Nanobody substitutions against a DUF7734 domain-containing protein

The target is a DUF7734 domain-containing protein from Cyanophyceae.

Target sequence: MTNLPSLAARLENYTLKYPQEILLVHTLIDGEEDMVLVFKGFSSSLIRPTAYDPEVPVLPETAVVTSIDQLKSPYQPQSPQYIAQNISLESFIAKITALGL

Starting nanobody, numbered sequentially along the chain: QVQLVESGGGVVQAGGSLRLSCAASGSDSVDLKMAWYRQAPGNVRRLVAAINDFGGLTNYEDSVRGRFTISRDNAENTVSLQMNSLKPEDTAIYYCNVLSLDDRRYTLVYSWGQGTQVTVSS

Folding the sequences together gives this model.
Amino acid sequence: MTNLPSLAARLENYTLKYPQEILLVHTLIDGEEDMVLVFKGFSSSLIRPTAYDPEVPVLPETAVVTSIDQLKSPYQPQSPQYIAQNISLESFIAKITALGL
Amino acid sequence: QVQLVESGGGVVQAGGSLRLSCAASGSDSVDLKMAWYRQAPGNVRRLVAAINDFGGLTNYEDSVRGRFTISRDNAENTVSLQMNSLKPEDTAIYYCNVLSLDDRRYTLVYSWGQGTQVTVSS
Repeated sequence: MTNLPSLAARLENYTLKYPQEILLVHTLIDGEEDMVLVFKGFSSSLIRPTAYDPEVPVLPETAVVTSIDQLKSPYQPQSPQYIAQNISLESFIAKITALGL
Repeated sequence: QVQLVESGGGVVQAGGSLRLSCAASGSDSVDLKMAWYRQAPGNVRRLVAAINDFGGLTNYEDSVRGRFTISRDNAENTVSLQMNSLKPEDTAIYYCNVLSLDDRRYTLVYSWGQGTQVTVSS
């Protein structure tokens, strides 16, 4: 077992390796729902305010990831192209670990 | 390159209503989240309301919950803020903010409007 980057970094690295994919990360932060979009090495919250401090993580350590969705890029608002939905964090981590990420 | 055009600000008496509108345009961008922020004199810019393109989930500042409603018109790519039961403490410059996905450049982009003044007199 090697020391691994943070969850946020691993998800961002995945989207750098697979630039045709967008991740939607569903989370609970203090019991409140949030969605974090991860694409091409960047993360942004789709609910919470825009962070101006680069040291404040978009996906904090206190976040509980409830599921991950995979979409094809480019995003099509009228007909989003889901590759998979409602993937557990455990399953997604196993997948990216097997890919050497 | 999202271009934002804000409208609807003005002066209104306490208890009144205003509707702000922000039109977003850009040739190769998709708007993922649209939001309104406000900045009162001497204060930092703070979120008022946000709405996303994934289920239309919303977030409201506690002080406006139940009085303000954010909505999005997908056909016109506009975001609106219906402001009811206005109070003097709602006086601020209101800014439109958009998070866009530019698939051709593979970037996420935040864009800001220039702001529109809302003044609530007692």

All structures and effects on binding described here are computed, not measured.

Round 1. The substitutions p.Ala50Tyr/p.Leu57Phe both fall in the nanobody's CDR2. Ala50 grazes target Ile47, and Leu57 rests on target Met35 and Ile47. Computed binding goes down sharply, and no reliable pose emerges. Two added rings may crowd Ile47, but neither can be blamed individually. The starting design stays.

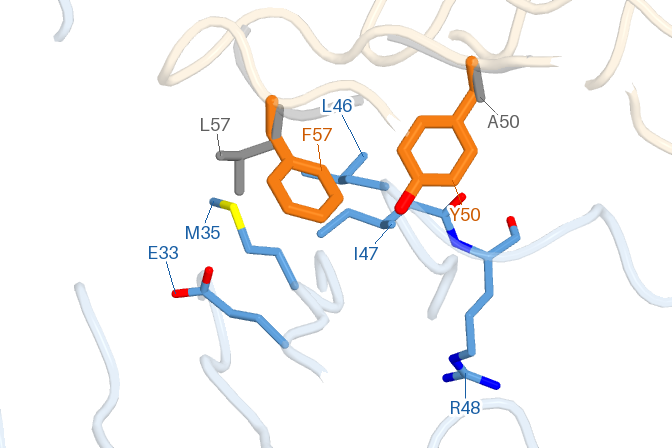
Substitutions p.Ala50Tyr/p.Leu57Phe overlaid on the earlier pose near target Met35 and Ile47, with old side chains gray, new ones orange and target residues blue. Each close-up shows one of several predicted models, with close polar atoms joined by dashes; the text goes by what most predictions agree on, which may be fewer bonds.

Round 2. In p.Val30Trp/p.Leu99Gln, the CDR1 valine being replaced lies against target Tyr75 and Pro77, and the CDR3 leucine against target Ser44. The pair is predicted to weaken binding greatly and is dropped. The complex is too uncertain to show whether tryptophan's bulk or glutamine's polarity is responsible.

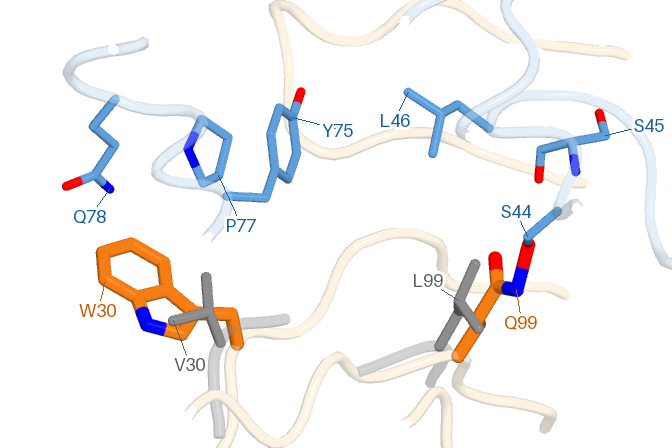
Substitutions p.Val30Trp/p.Leu99Gln with target Ser44, Tyr75 and Pro77.

Round 3. Next comes p.Leu57Lys/p.Leu101Met. Leu57 touches target Met35 and Ile47, while Leu101 in CDR3 touches target Phe39. Predicted affinity increases, making this the best design so far. Lys57 keeps the Ile47 contact and forms a salt bridge with target Glu33, and Met101 spreads across target Ile22, Leu37 and Phe39. Either the charge pairing or methionine's flexible hydrophobic reach could explain the gain.

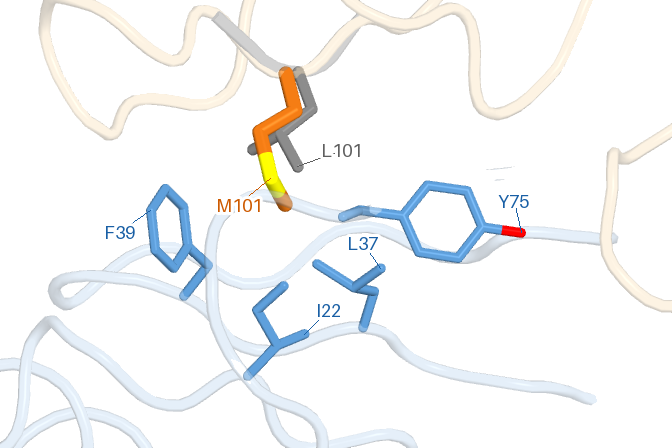
Substitution p.Leu101Met with target Ile22, Leu37 and Phe39.

Round 4. The single substitution p.Tyr110Arg replaces a CDR3 tyrosine that hydrogen-bonds to target Ser44 and packs against Ser44 and Thr50. Computed binding goes down, so Tyr110 stays. Arginine hydrogen-bonds to both target residues, but the nanobody's framework Tyr37 loses its bond to the Thr50 backbone. That loss, with reduced packing on Ser44, may outweigh the new bond.

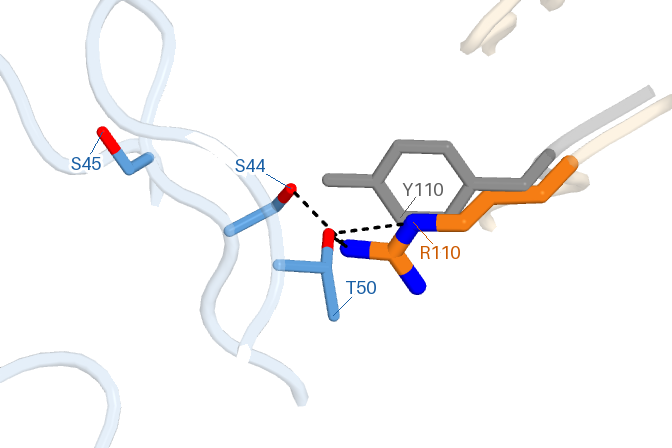
Substitution p.Tyr110Arg with target Ser44 and Thr50.

Round 5. With p.Asn52Gly/p.Thr107Asn, two polar residues change. Asn52 in CDR2 leans on target Leu46 and hydrogen-bonds to its backbone, whereas Thr107 in CDR3 only brushes target Phe39. Predicted affinity decreases steeply, and the variant is set aside without a dependable pose. Glycine has no side chain to make that bond, a plausible cause that this pair does not isolate.

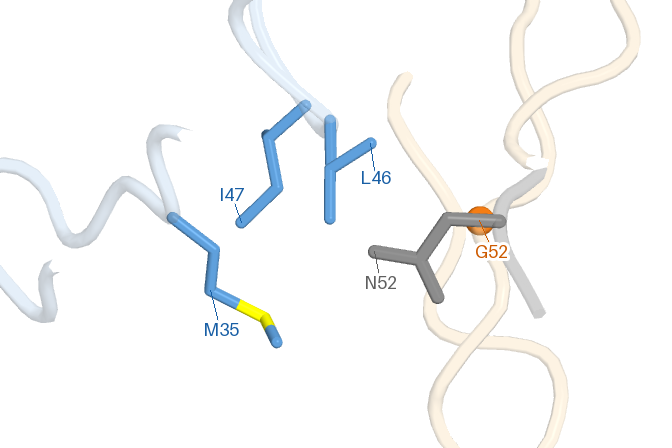
Substitution p.Asn52Gly overlaid on the earlier pose near target Leu46 and Ile47.

Round 6. The pair p.Asn52Phe/p.Asn97Tyr puts aromatic rings in place of Asn52, the partner of target Leu46, and Asn97, a CDR3 residue in faint contact with target Thr50. It is predicted to weaken binding severely and is not kept. No trustworthy pose results. Phenylalanine cannot supply asparagine's hydrogen bond, though Tyr97 could also interfere.

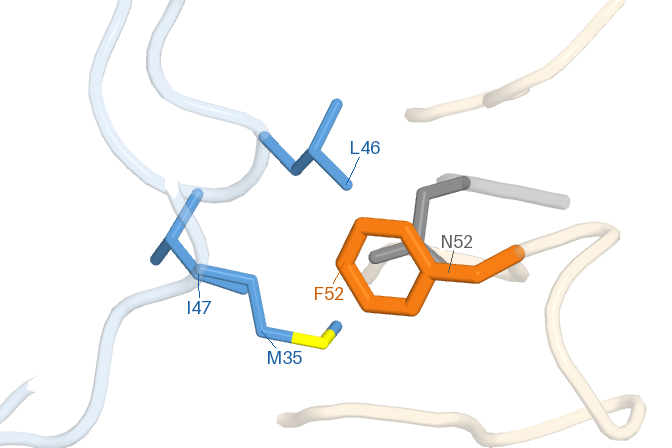
Substitution p.Asn52Phe with target Met35, Leu46 and Ile47.

Round 7. In p.Lys57Trp/p.Leu108Met, the outgoing lysine pairs with target Glu33 and touches Ile47, and the outgoing CDR3 leucine covers target Leu37, Phe39 and Phe42. Computed binding goes down a long way, and both are rejected. Trp57 lies on target Met35 and Ile47, Met108 adds target Ser43, and nanobody Asp103 gains a salt bridge to target Lys40 and a hydrogen bond to Ser73. However, the Glu33 bridge disappears, as do the bond from nanobody Asn59 to the target Ile47 backbone and the packing of nanobody Tyr106 on target Phe39. These losses apparently matter more than the additions.

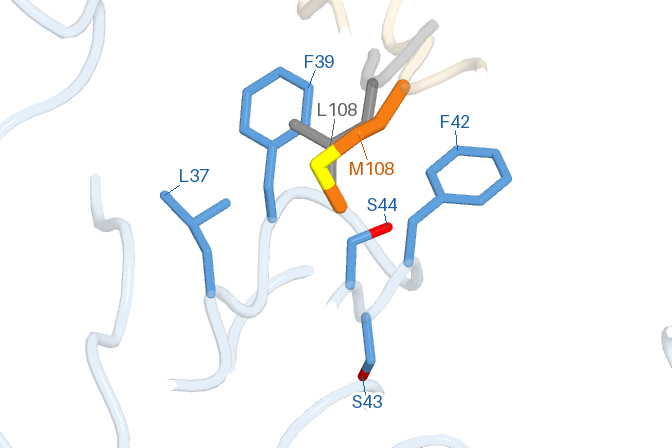
Substitution p.Leu108Met with target Leu37, Phe39, Phe42 and Ser43.

Round 8. The substitutions p.Leu32Phe/p.Tyr110Asn alter a CDR1 leucine touching target Tyr75 and the tyrosine that engages target Ser44 and Thr50. Predicted affinity decreases, leaving the round 3 design in place. Phe32 reaches target Leu37 as well as Tyr75, and nanobody Thr107 meets target Phe42, but nanobody Asp103 leaves target Pro74. Asn110 hardly reaches Ser44, so its shortness may account for the decline.

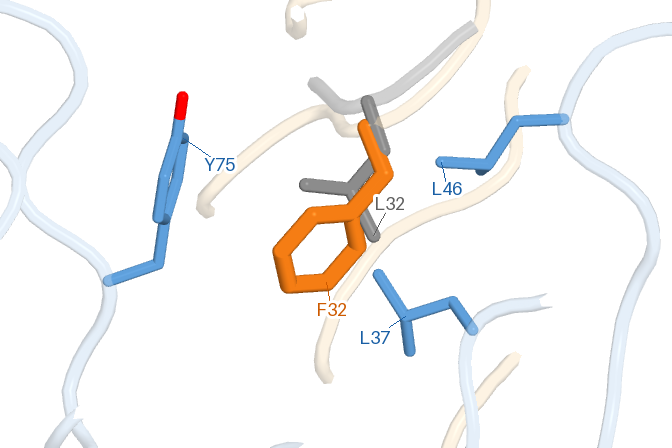
Substitution p.Leu32Phe with target Leu37, Leu46 and Tyr75.

Round 9. Here p.Asn52Phe is tested alone, replacing the asparagine bonded to the backbone of target Leu46. Computed binding goes down heavily, with no credible pose, and Asn52 stays. This substitution is therefore damaging even without Tyr97. Neither glycine nor phenylalanine offers a side-chain hydrogen bond, which suggests that this bond is what the position needs.

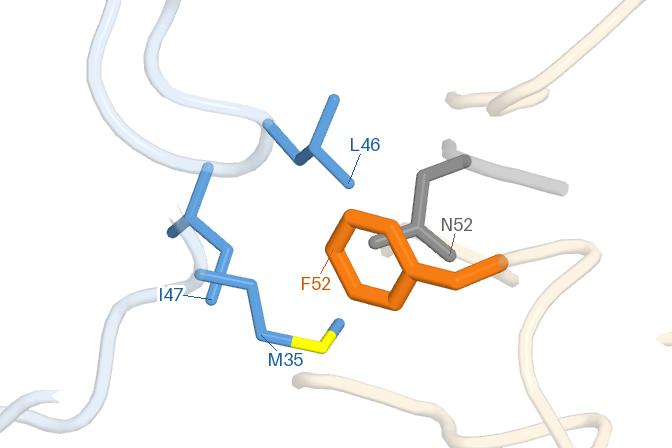
Substitution p.Asn52Phe beside target Leu46 and Ile47.

Round 10. Both tyrosines replaced in p.Tyr106Glu/p.Tyr110Arg belong to CDR3. Tyr106 packs against target Phe39 and Lys40, and Tyr110 against target Ser44 and Thr50. The combination is predicted to strengthen binding and becomes the best design so far. Glu106 touches Lys40, and Arg110 touches Thr50. Elsewhere in the nanobody, Asp103 gains a salt bridge to target Lys40 and a hydrogen bond to Ser73, Thr107 meets target Phe42, and Tyr37 again loses its Thr50 bond. Because Arg110 alone was unfavorable, Glu106 probably drives the gain, alone or in cooperation with it. Its negative charge may suit Lys40, although no salt bridge between them is modelled.

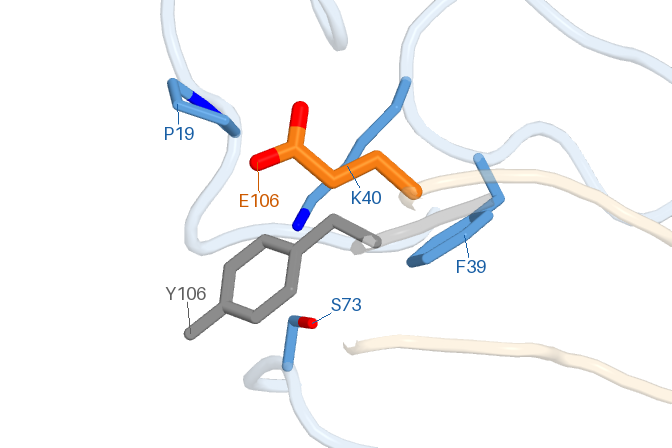
Substitution p.Tyr106Glu with target Phe39, Lys40 and Ser73.

Round 11. The substitution p.Leu32Ile exchanges one isomer for another, where the leucine now contacts target Leu37 and Tyr75. Predicted affinity increases, and Ile32 joins the best design so far. It keeps both contacts and adds target Leu46, while nanobody Leu108 lets go of target Leu37. Branching closer to the backbone seems to fit this hydrophobic patch better.

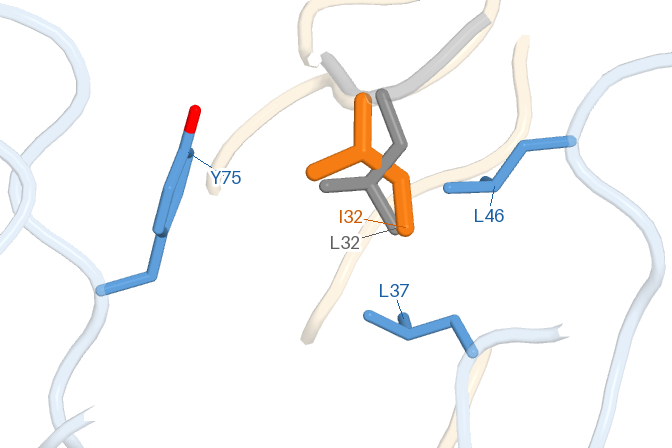
Substitution p.Leu32Ile with target Leu37, Leu46 and Tyr75.

Round 12. With p.Phe54Leu, CDR2 gives up a ring nestled among target Leu24, Met35, Leu37, Leu46 and Tyr75. This is predicted to weaken binding drastically, so Phe54 is retained. The variant has no convincing pose. Leucine is hydrophobic too, but probably lacks the size and flat face to fill this site.

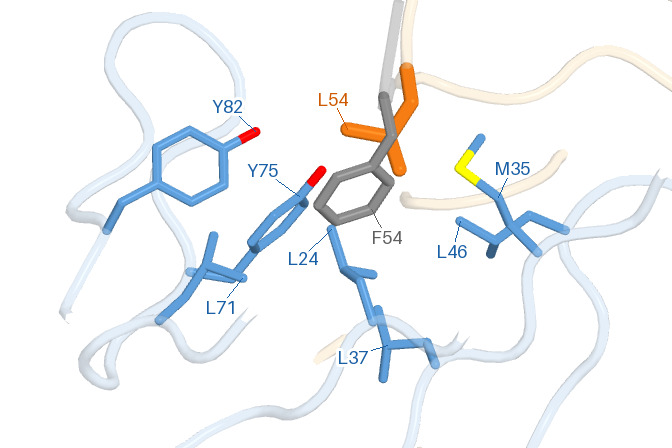
Substitution p.Phe54Leu with target Leu24, Met35, Leu37, Leu46 and Tyr75.

Round 13. The substitution p.Lys33Pro removes a CDR1 lysine that rests on target Leu46 and hydrogen-bonds to the backbone of target Ser45 and Arg48. Computed binding goes down sharply, no pose can be trusted, and the lysine stays. Proline cannot donate those bonds, and its rigid ring may also distort the nanobody's backbone.

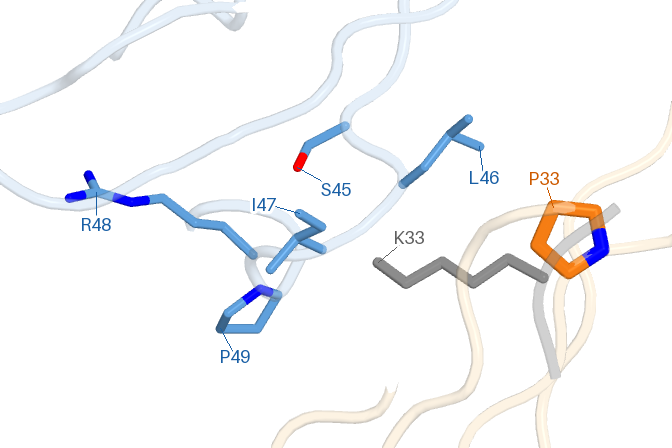
Substitution p.Lys33Pro overlaid on the earlier pose near target Ser45, Leu46 and Arg48.

Round 14. In p.Phe54Val, a small branched side chain replaces the ring lying among target Leu24, Met35, Leu37, Leu46 and Tyr75. Predicted affinity decreases greatly, and the variant is discarded. As with leucine, its placement is uncertain, reinforcing the inference that this site needs a larger side chain.

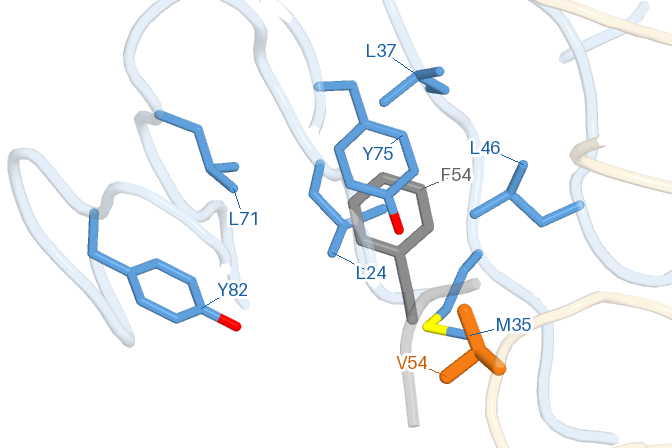
Substitution p.Phe54Val with target Leu24, Met35, Leu37, Leu46 and Tyr75.

Round 15. The substitution p.Met101Leu restores the starting residue where methionine now touches target Ile22, Leu37, Phe39 and Tyr75. Computed binding is essentially unchanged, and Met101 is kept. Leucine holds only Phe39 and Tyr75, so methionine's extra reach appears to add little. This hints that Lys57 supplied the round 3 gain, though the surrounding design has since changed.

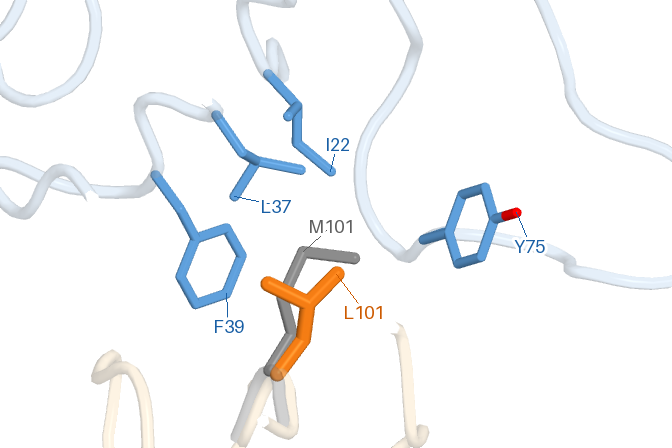
Substitution p.Met101Leu with target Ile22, Leu37, Phe39 and Tyr75.

Round 16. The pair p.Ile32Gln/p.Asp103Gly replaces the isoleucine on target Leu37, Leu46 and Tyr75, along with a CDR3 aspartate that touches target Phe39 and Pro74 and hydrogen-bonds to Ser73. Predicted affinity decreases steeply, and neither is adopted. With no reliable pose, the cause could be a polar group in the hydrophobic patch, the missing aspartate, or both.

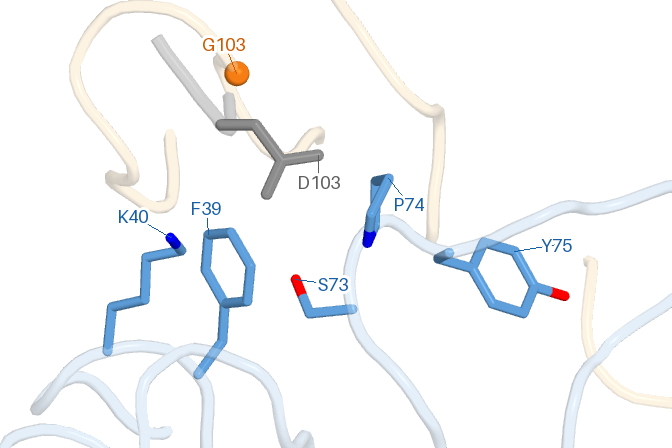
Substitution p.Asp103Gly overlaid on the earlier pose near target Phe39, Ser73 and Pro74.

The best design overall comes from round 11 and carries p.Leu32Ile/p.Leu57Lys/p.Leu101Met/p.Tyr106Glu/p.Tyr110Arg. Its predicted binding is far stronger than at the start, and its interface is modelled with confidence.

Final nanobody: QVQLVESGGGVVQAGGSLRLSCAASGSDSVDIKMAWYRQAPGNVRRLVAAINDFGGKTNYEDSVRGRFTISRDNAENTVSLQMNSLKPEDTAIYYCNVLSMDDRRETLVRSWGQGTQVTVSS

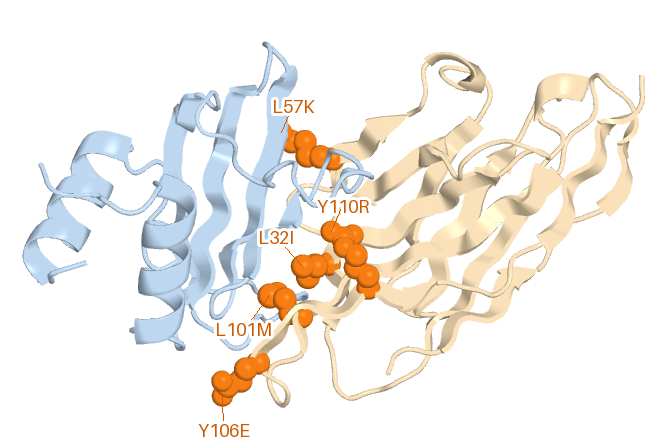
The whole final complex, with the target pale blue, the nanobody pale orange and side chains that differ from the start as orange spheres.

Against this target, the predictions favor close hydrophobic packing around its Leu37, Leu46 and Tyr75, supplied by an aromatic ring at nanobody position 54 and isoleucine at 32. They also favor hydrogen bonds to the target backbone from Ser45 to Arg48, made by nanobody Lys33, Asn52 and Asn59. Nanobody position 101 accepts methionine or leucine against target Phe39.

Charged residues do well in certain combinations. Nanobody Lys57 is favored over the aromatic alternatives, all tested in pairs, although in the final model it touches only target Met35 and lacks the Glu33 bridge. Nanobody Glu106 beside target Lys40 is favored together with Arg110, which ends up hydrogen-bonded to target Ser44 and Thr50. The predictions argue against shrinking nanobody Phe54, stripping the hydrogen-bonding side chains from positions 33 and 52, or introducing Arg110 on its own.